Our starting design was a 122-residue nanobody, and the modelling could not settle on where it sat against its target, the substrate-binding protein of a Vibrio heme/hemin ABC transporter.

The target, possibly one domain of the full protein: ARKAQAESLKQDVQAQVQALNANQPNQAKKKKVLFLLIHEGRPANVAGSQTTPDAIIQLAGGQNPAATQLSSYKPLSTEAMVEMQPDVILVSGRSYETLGGADAILKAMPLLAATPAGKNKDIITIDGHALVGGLGLKSLAEAKRLNALLYP

The starting nanobody: QVQLVESGGGLVQAGGSLRLSCAASGSFFIILQMGWYRQAPGKQRELVAVIRLNGGTKYADSVEGRSTISSDNAKNTVYLQLSSLKPEDTAVYYCNAHGLPLPRFTLSGGYWGQGTQVTVSS

Here is the predicted structure of the unmutated complex.
Amino acid sequence: ARKAQAESLKQDVQAQVQALNANQPNQAKKKKVLFLLIHEGRPANVAGSQTTPDAIIQLAGGQNPAATQLSSYKPLSTEAMVEMQPDVILVSGRSYETLGGADAILKAMPLLAATPAGKNKDIITIDGHALVGGLGLKSLAEAKRLNALLYP
Amino acid sequence: QVQLVESGGGLVQAGGSLRLSCAASGSFFIILQMGWYRQAPGKQRELVAVIRLNGGTKYADSVEGRSTISSDNAKNTVYLQLSSLKPEDTAVYYCNAHGLPLPRFTLSGGYWGQGTQVTVSS
Repeated sequence: ARKAQAESLKQDVQAQVQALNANQPNQAKKKKVLFLLIHEGRPANVAGSQTTPDAIIQLAGGQNPAATQLSSYKPLSTEAMVEMQPDVILVSGRSYETLGGADAILKAMPLLAATPAGKNKDIITIDGHALVGGLGLKSLAEAKRLNALLYP
Repeated sequence: QVQLVESGGGLVQAGGSLRLSCAASGSFFIILQMGWYRQAPGKQRELVAVIRLNGGTKYADSVEGRSTISSDNAKNTVYLQLSSLKPEDTAVYYCNAHGLPLPRFTLSGGYWGQGTQVTVSS
């Protein structure tokens, strides 16, 4: 019974990944997405390659501009974020609430108004449980949700 | 279990070209990145080129301008086109895939092929 349930789960996960791969735009039309860890009084950290947020961004069909230069979580200046020109900024739901939402985040980091994400207030949350323990089923659910938000 | 099979290596004269292929197969997995590394005798393994699921690429300085990495995601296959080959390109070329084996969903260090020999004669 456990082996049959485990095999069924593997097949379901594989089908979800295949569906996400099929619902992705051409390279030139992929949205640029940054995941930020924002802390009071310190530079924000960005998620580079080999991080769970980067995996979610890729599965959702986004481009992570930080991943071409950085691996793991790294501090990144707001000026460098502006040069990356993100279309969407991702934060954890807990950080979003603690910081006071999109308007408060943009007040704290006003240079982001020079990016599409800042201009359109495209600051989107990721469920913190999707980030715990690596890529999991909640991570896949968040990738599906993000895919739908990026390409309605 | 993920398996990587390289092909396309061989003996080539300096100035020539080769196309290396790597096909990933086996157990269920999510591939986020594939790439090529090489190891010349007596040297450490070094990056040659990588390509991410989203199409982003990175090249080592030593091959930039003379190499192109590409992928066919439907076939889980990555290709490396090398041109203007030099004797210093002589090495064993290893395919690497970085991602997660299902169902664990934990980022891992990656998977490696057994390598394919490229020898560039003068």

Every structure and binding outcome here was computed, and none was measured. Residues are numbered sequentially along each chain, without an antibody numbering scheme. Each candidate was made from, and compared with, the best design so far, which I'll call the template.

## Candidate 1: positions 52 and 102

This candidate changed arginine 52 to glutamine in CDR2 and leucine 102 to isoleucine in CDR3. Put simply, the pair was predicted to make the binder stick less tightly. One edit removed a positive charge and the other moved a branch point, but with neither design reliably placed, contacts could not explain the loss. The template stayed.

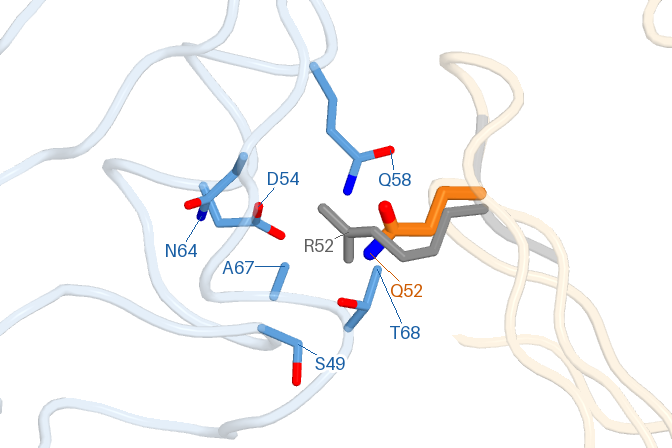
Arginine 52 to glutamine near the target's Asp54, Gln58 and Ala67, with the old side chain gray, the new one orange and target residues blue. In every panel, a dashed line is a polar contact in that particular model; the text counts only contacts that most of the models share.

## Candidate 2: positions 55 and 105

Next came glycine 55 to serine in CDR2 and phenylalanine 105 to valine in CDR3. Here's my read on the prediction: probably no real difference in affinity. The binder's position remained uncertain, leaving no contacts to interpret, and neither edit was kept.

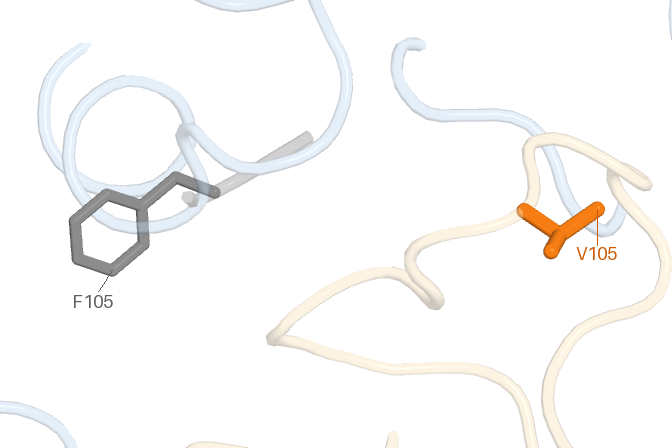
Phenylalanine 105 to valine, with the old binder laid onto the new pose and no target residue close enough to draw.

## Candidate 3: positions 56 and 103

The edits were glycine 56 to glutamine in CDR2 and proline 103 to leucine in CDR3. Binding-wise, the modelled variant was improved, and it became the template.

A definite pose now emerged. Leu103 nestled against the target's Leu9, Gly136 and Leu137 and made a backbone-to-backbone hydrogen bond with its Leu135. Leucine offers both a greasy side chain and the backbone NH that proline lacks, which may have helped. Gln56 only grazed the target's Gln27, Gln63 and Thr68, though neither edit was tested alone.

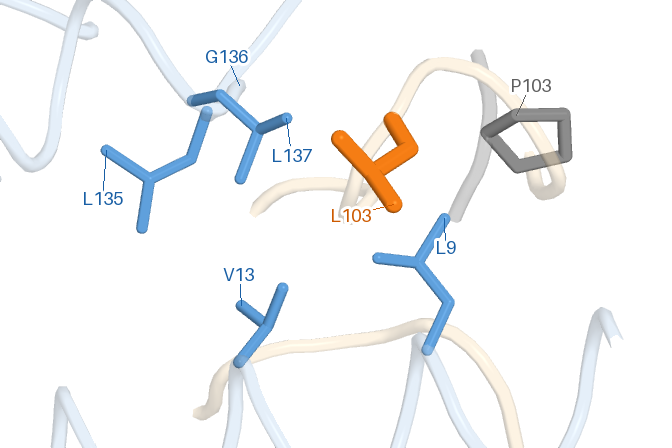
Proline 103 to leucine near the target's Leu9, Leu135 and Leu137, with the old binder laid onto the new pose.

## Candidate 4: positions 54 and 104

Here we had asparagine 54 to glycine in CDR2 and arginine 104 to aspartate in CDR3. In short, the binder was expected to stick much as before, so the template stood.

Asn54 had hydrogen-bonded to the target's Gln27, Gln58 and Gly62, while glycine kept only the Gln58 bond. Arg104 had engaged the target's Val132 and Gly133, whereas aspartate found no lasting partner. The pose shifted, and new contacts from the binder's Gln56 and Leu100 perhaps offset the losses.

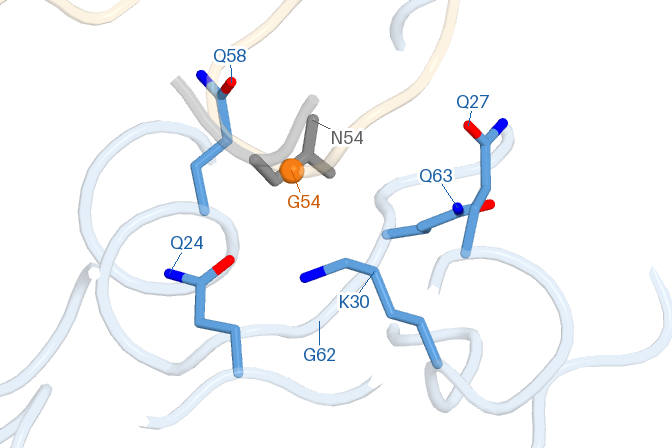
Asparagine 54 to glycine near the target's Gln27, Gln58 and Gly62.

## Candidate 5: position 28

This one changed phenylalanine 28 to methionine in CDR1. My read of the modelling was that affinity probably hardly changed. Phenylalanine had rested on Ala6 and Lys10 of a target helix, and methionine rested on Lys10 and Gln14. One nonpolar contact seemed about as good as another, and the edit was dropped.

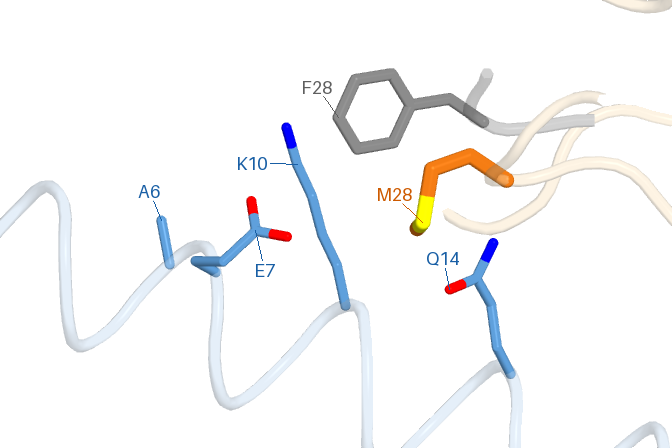
Phenylalanine 28 to methionine beside the target's Ala6, Lys10 and Gln14.

## Candidate 6: positions 28 and 105

Now came phenylalanine 28 to aspartate, with phenylalanine 105 to glycine. Predicted binding was greatly improved, and this became the template.

Asp28 replaced nonpolar packing with a salt bridge to the target's Lys10, despite the like-charged Glu7 nearby on that helix. Phe105 had held no consistent contact, and glycine brushed the target's Gly133 and Gly134. The binder's Leu103 also gained packing on Lys10. Charge pairing and the removal of an idle ring were both plausible contributors, but I couldn't separate them.

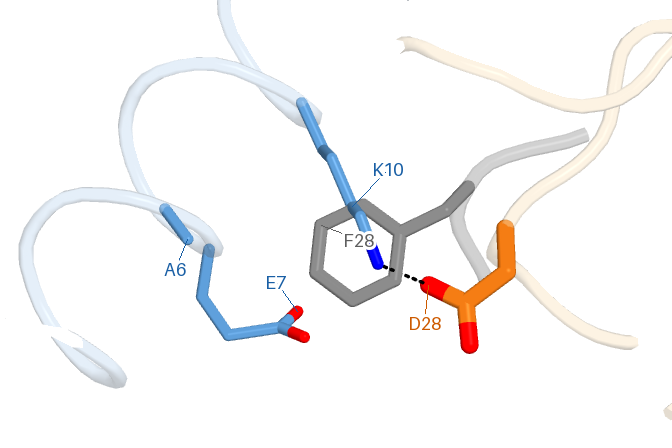
Phenylalanine 28 to aspartate beside the target's Ala6, Glu7 and Lys10.

## Candidate 7: position 102

Leucine 102 to isoleucine returned, this time alone. Put simply, it made the binder stick more tightly in the prediction, and it joined the template. Both side chains lay against the target's Lys10, Val13 and Gln14, so the contacts did not explain the gain. Isoleucine branches closer to the backbone and may have fitted that helix more snugly.

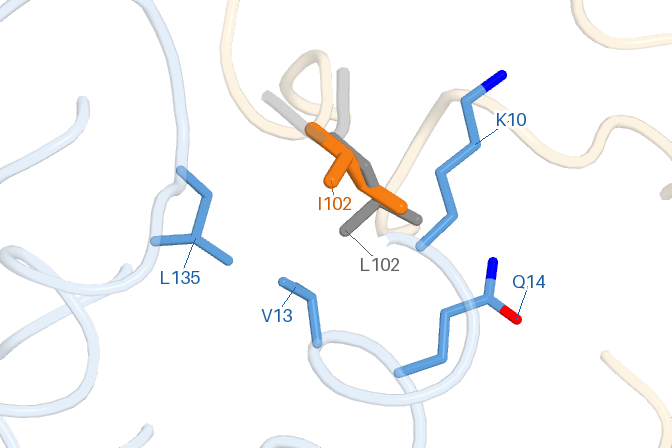
Leucine 102 to isoleucine against the target's Lys10, Val13 and Gln14.

## Candidate 8: position 54

The edit was asparagine 54 to glutamine. Here's my read on the computed result: probably a loss in affinity. The template was unchanged.

The longer amide reached the target's Lys30 and kept the bonds to its Gln27 and Gln58, but lost the one to Gly62. The binder's Leu53 and Gln56 also lost hydrogen bonds, to the target's Asn21 and Gln63 respectively. In this setting, the extra length apparently unsettled CDR2.

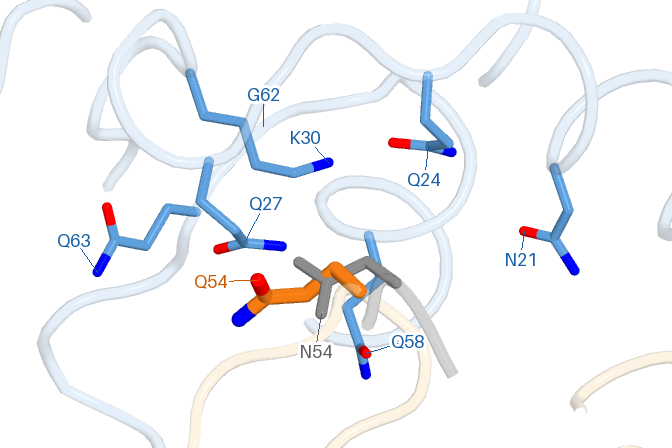
Asparagine 54 to glutamine among the target's Gln27, Lys30, Gln58 and Gly62.

## Candidate 9: positions 102 and 104

This candidate combined isoleucine 102 to phenylalanine with arginine 104 to serine. Binding-wise, it was predicted to be badly impaired, and it was set aside.

Phe102 touched the same target residues as isoleucine, while Ser104 gave up a marginal contact with the target's Gly133. Farther off, CDR2 lost hydrogen bonds to the target's Asn21, Gln27 and Gln63. The bulky ring may have nudged the binder out of position, though serine could have shared the blame.

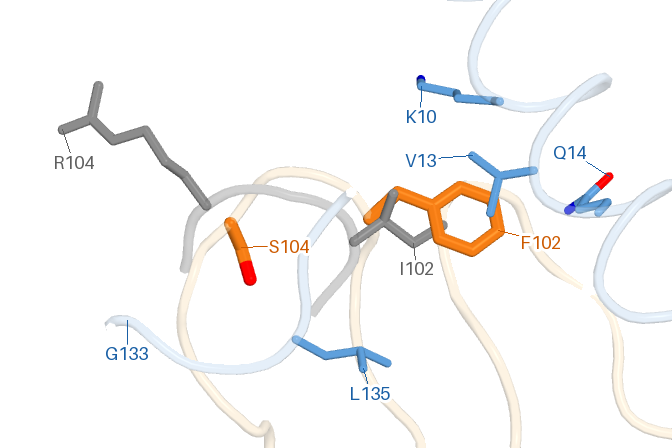
Isoleucine 102 to phenylalanine and arginine 104 to serine, with the target's Lys10, Val13, Gln14 and Gly133.

## Candidate 10: positions 27 and 54

Next were serine 27 to asparagine in CDR1 and asparagine 54 to lysine. Simply put, the modelled binder stuck far less tightly, and neither edit survived.

Asn27 kept serine's backbone bond to the target's Gln14 and added contacts with its Glu7 and Lys10. Lys54, however, lost asparagine's hydrogen bonds and merely leaned on the target's Gln24. A positive charge near the target's Lys30 was my main suspect, although the pairing left that unproven.

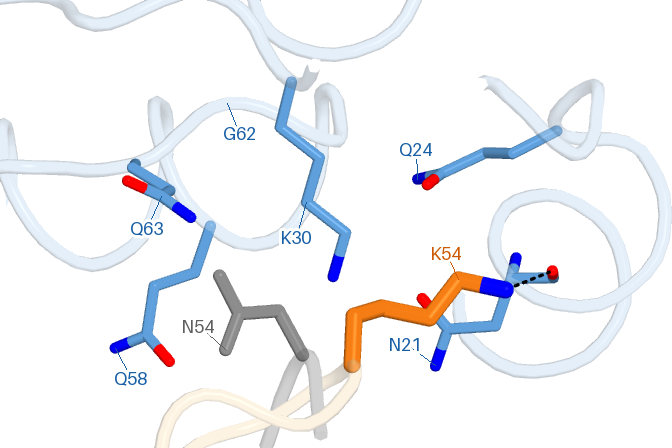
Asparagine 54 to lysine near the target's Gln24, Lys30 and Gln58.

## Candidate 11: positions 54 and 99

Here asparagine 54 to glutamine came with glycine 99 to leucine in CDR3. My read on this prediction was a probable gain in affinity, and both edits entered the template.

Gln54 now hydrogen-bonded to the target's Gln24, Lys30, Gln58 and Gln63, and lay against its Gly61 and Gly62. The binder's Leu32 also gained a backbone bond to that Gln58. Position 99 had no stable target contact before or after, yet it was the only difference from candidate 8. I inferred that leucine worked indirectly, perhaps by shaping the loops so that glutamine could settle in.

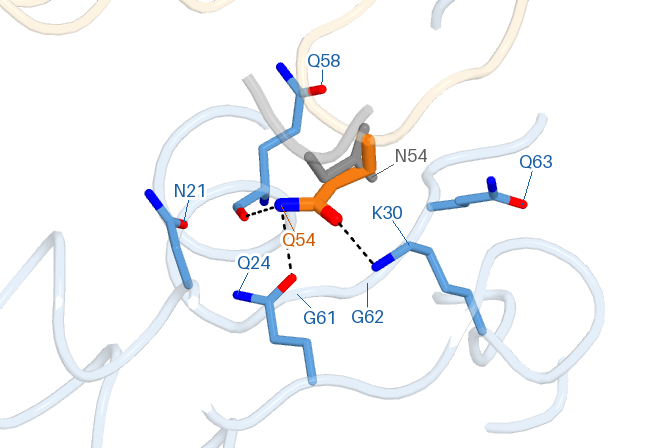
Asparagine 54 to glutamine among the target's Gln24, Lys30, Gln58 and Gln63.

## Candidate 12: positions 58 and 102

The edits were lysine 58 to asparagine in CDR2 and isoleucine 102 to proline. Computed binding was severely impaired, so the template held.

Asn58 traded packing on the target's Thr68 for a bond to its backbone. Pro102 still touched the target's Lys10 but left Val13 and Gln14, and the binder's Pro101 and Leu103 both lost their backbone bonds to the target's Leu135. Proline's rigid ring plausibly distorted this stretch, though its effect was not isolated.

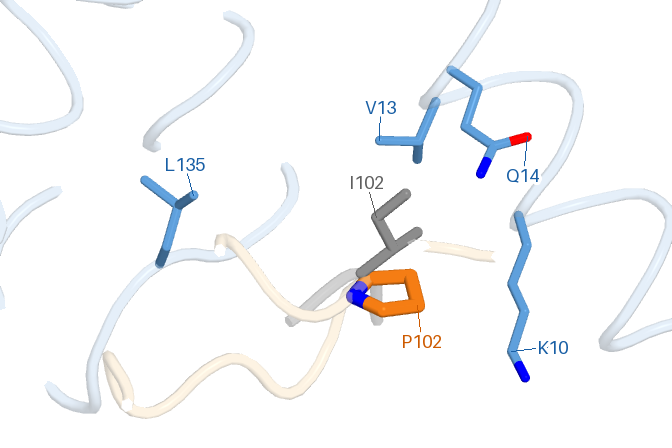
Isoleucine 102 to proline near the target's Lys10, Val13, Gln14 and Leu135.

## Candidate 13: position 100

This one changed leucine 100 to serine in CDR3. Put simply, the edit was expected to loosen the binder's grip, and it was not kept.

Leucine had sat among the target's Leu59, Leu131 and Leu135, while small, polar serine reached only Leu135. The backbone bonds from the binder's Pro101 and Leu103 disappeared too, suggesting that filling this hydrophobic patch had steadied the loop.

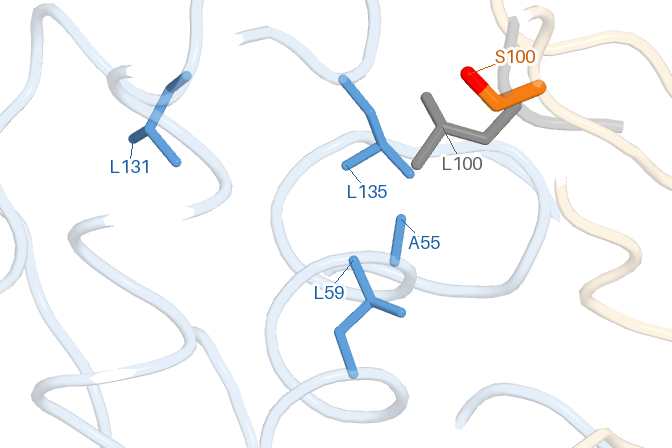
Leucine 100 to serine beside the target's Leu59, Leu131 and Leu135.

## Candidate 14: positions 56 and 102

Then came glutamine 56 to valine, with isoleucine 102 to leucine. Here's my read from the modelling: probably a large loss in affinity. The template remained.

Valine still touched the target's Gln63, but lost glutamine's packing on Thr68 and could not replace its hydrogen bond to the Asn64 backbone. Leu102 retained only the target's Val13. That edit reversed an earlier gain, so both changes may have contributed.

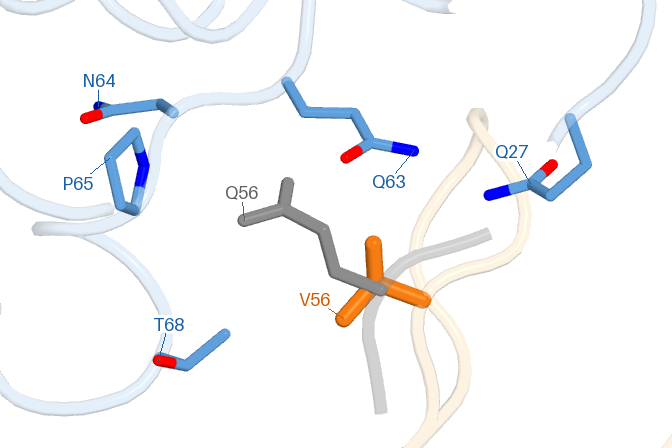
Glutamine 56 to valine near the target's Gln63, Asn64 and Thr68.

## Candidate 15: position 33

The edit was glutamine 33 to tyrosine in CDR1. Binding-wise, the predicted variant was heavily impaired, and it was discarded. Glutamine had only skimmed the target's Ser49, yet with tyrosine the binder could no longer be reliably placed. Perhaps the ring had no room, but there were no contacts to confirm that.

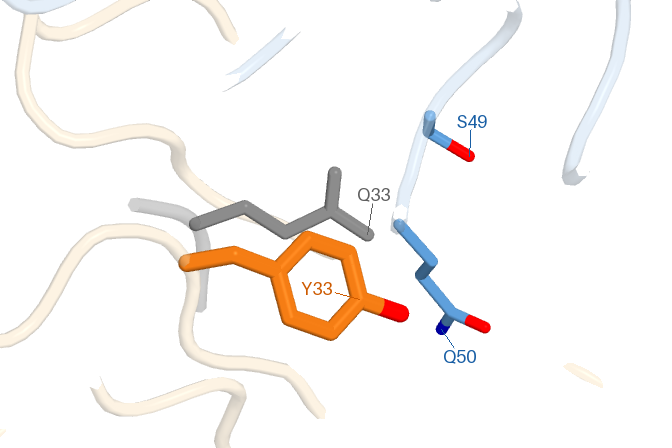
Glutamine 33 to tyrosine near the target's Ser49 and Gln50.

## What the predictions favored

The best design was candidate 11, with a confidently modelled interface and far better predicted binding than the start. It carried the edits to Asp28, Gln54, Gln56, Leu99, Ile102, Leu103 and Gly105.

Its sequence: QVQLVESGGGLVQAGGSLRLSCAASGSDFIILQMGWYRQAPGKQRELVAVIRLQGQTKYADSVEGRSTISSDNAKNTVYLQLSSLKPEDTAVYYCNAHLLPILRGTLSGGYWGQGTQVTVSS

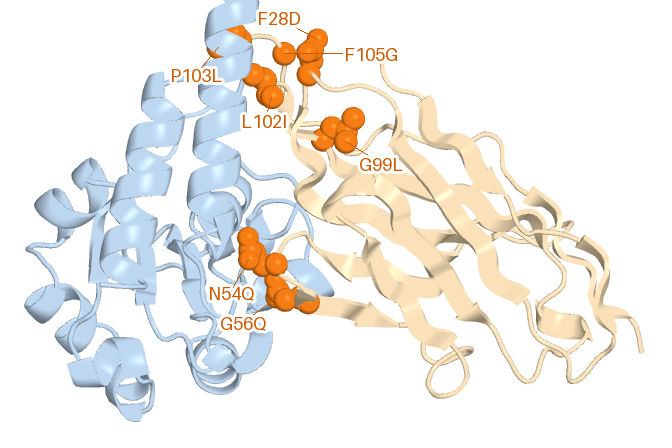
The whole final complex, with the target pale blue, the binder pale orange and side chains that differ from the start as orange spheres.

In CDR3, the predictions favored aliphatic side chains: Leu100 on the target's leucine patch, and Ile102 and Leu103 along the helix bearing Lys10. They also favored a loop whose backbone could pair with the target's, Pro101 and Leu103 with Leu135, and Gly105 with Gly134.

Elsewhere, they leaned toward polar partners. The binder's Asp28 formed a salt bridge with the target's Lys10, and its Arg52 formed one with the target's Asp54. Glutamines at binder positions 54 and 56 served the polar surface around the target's Gln58 and Gln63, although Gln54 was favored only alongside Leu99.

The predictions argued against serine at binder position 100 and tyrosine at 33. Less certainly, since these came with other edits, they argued against phenylalanine or proline at 102, lysine at 54 and valine at 56.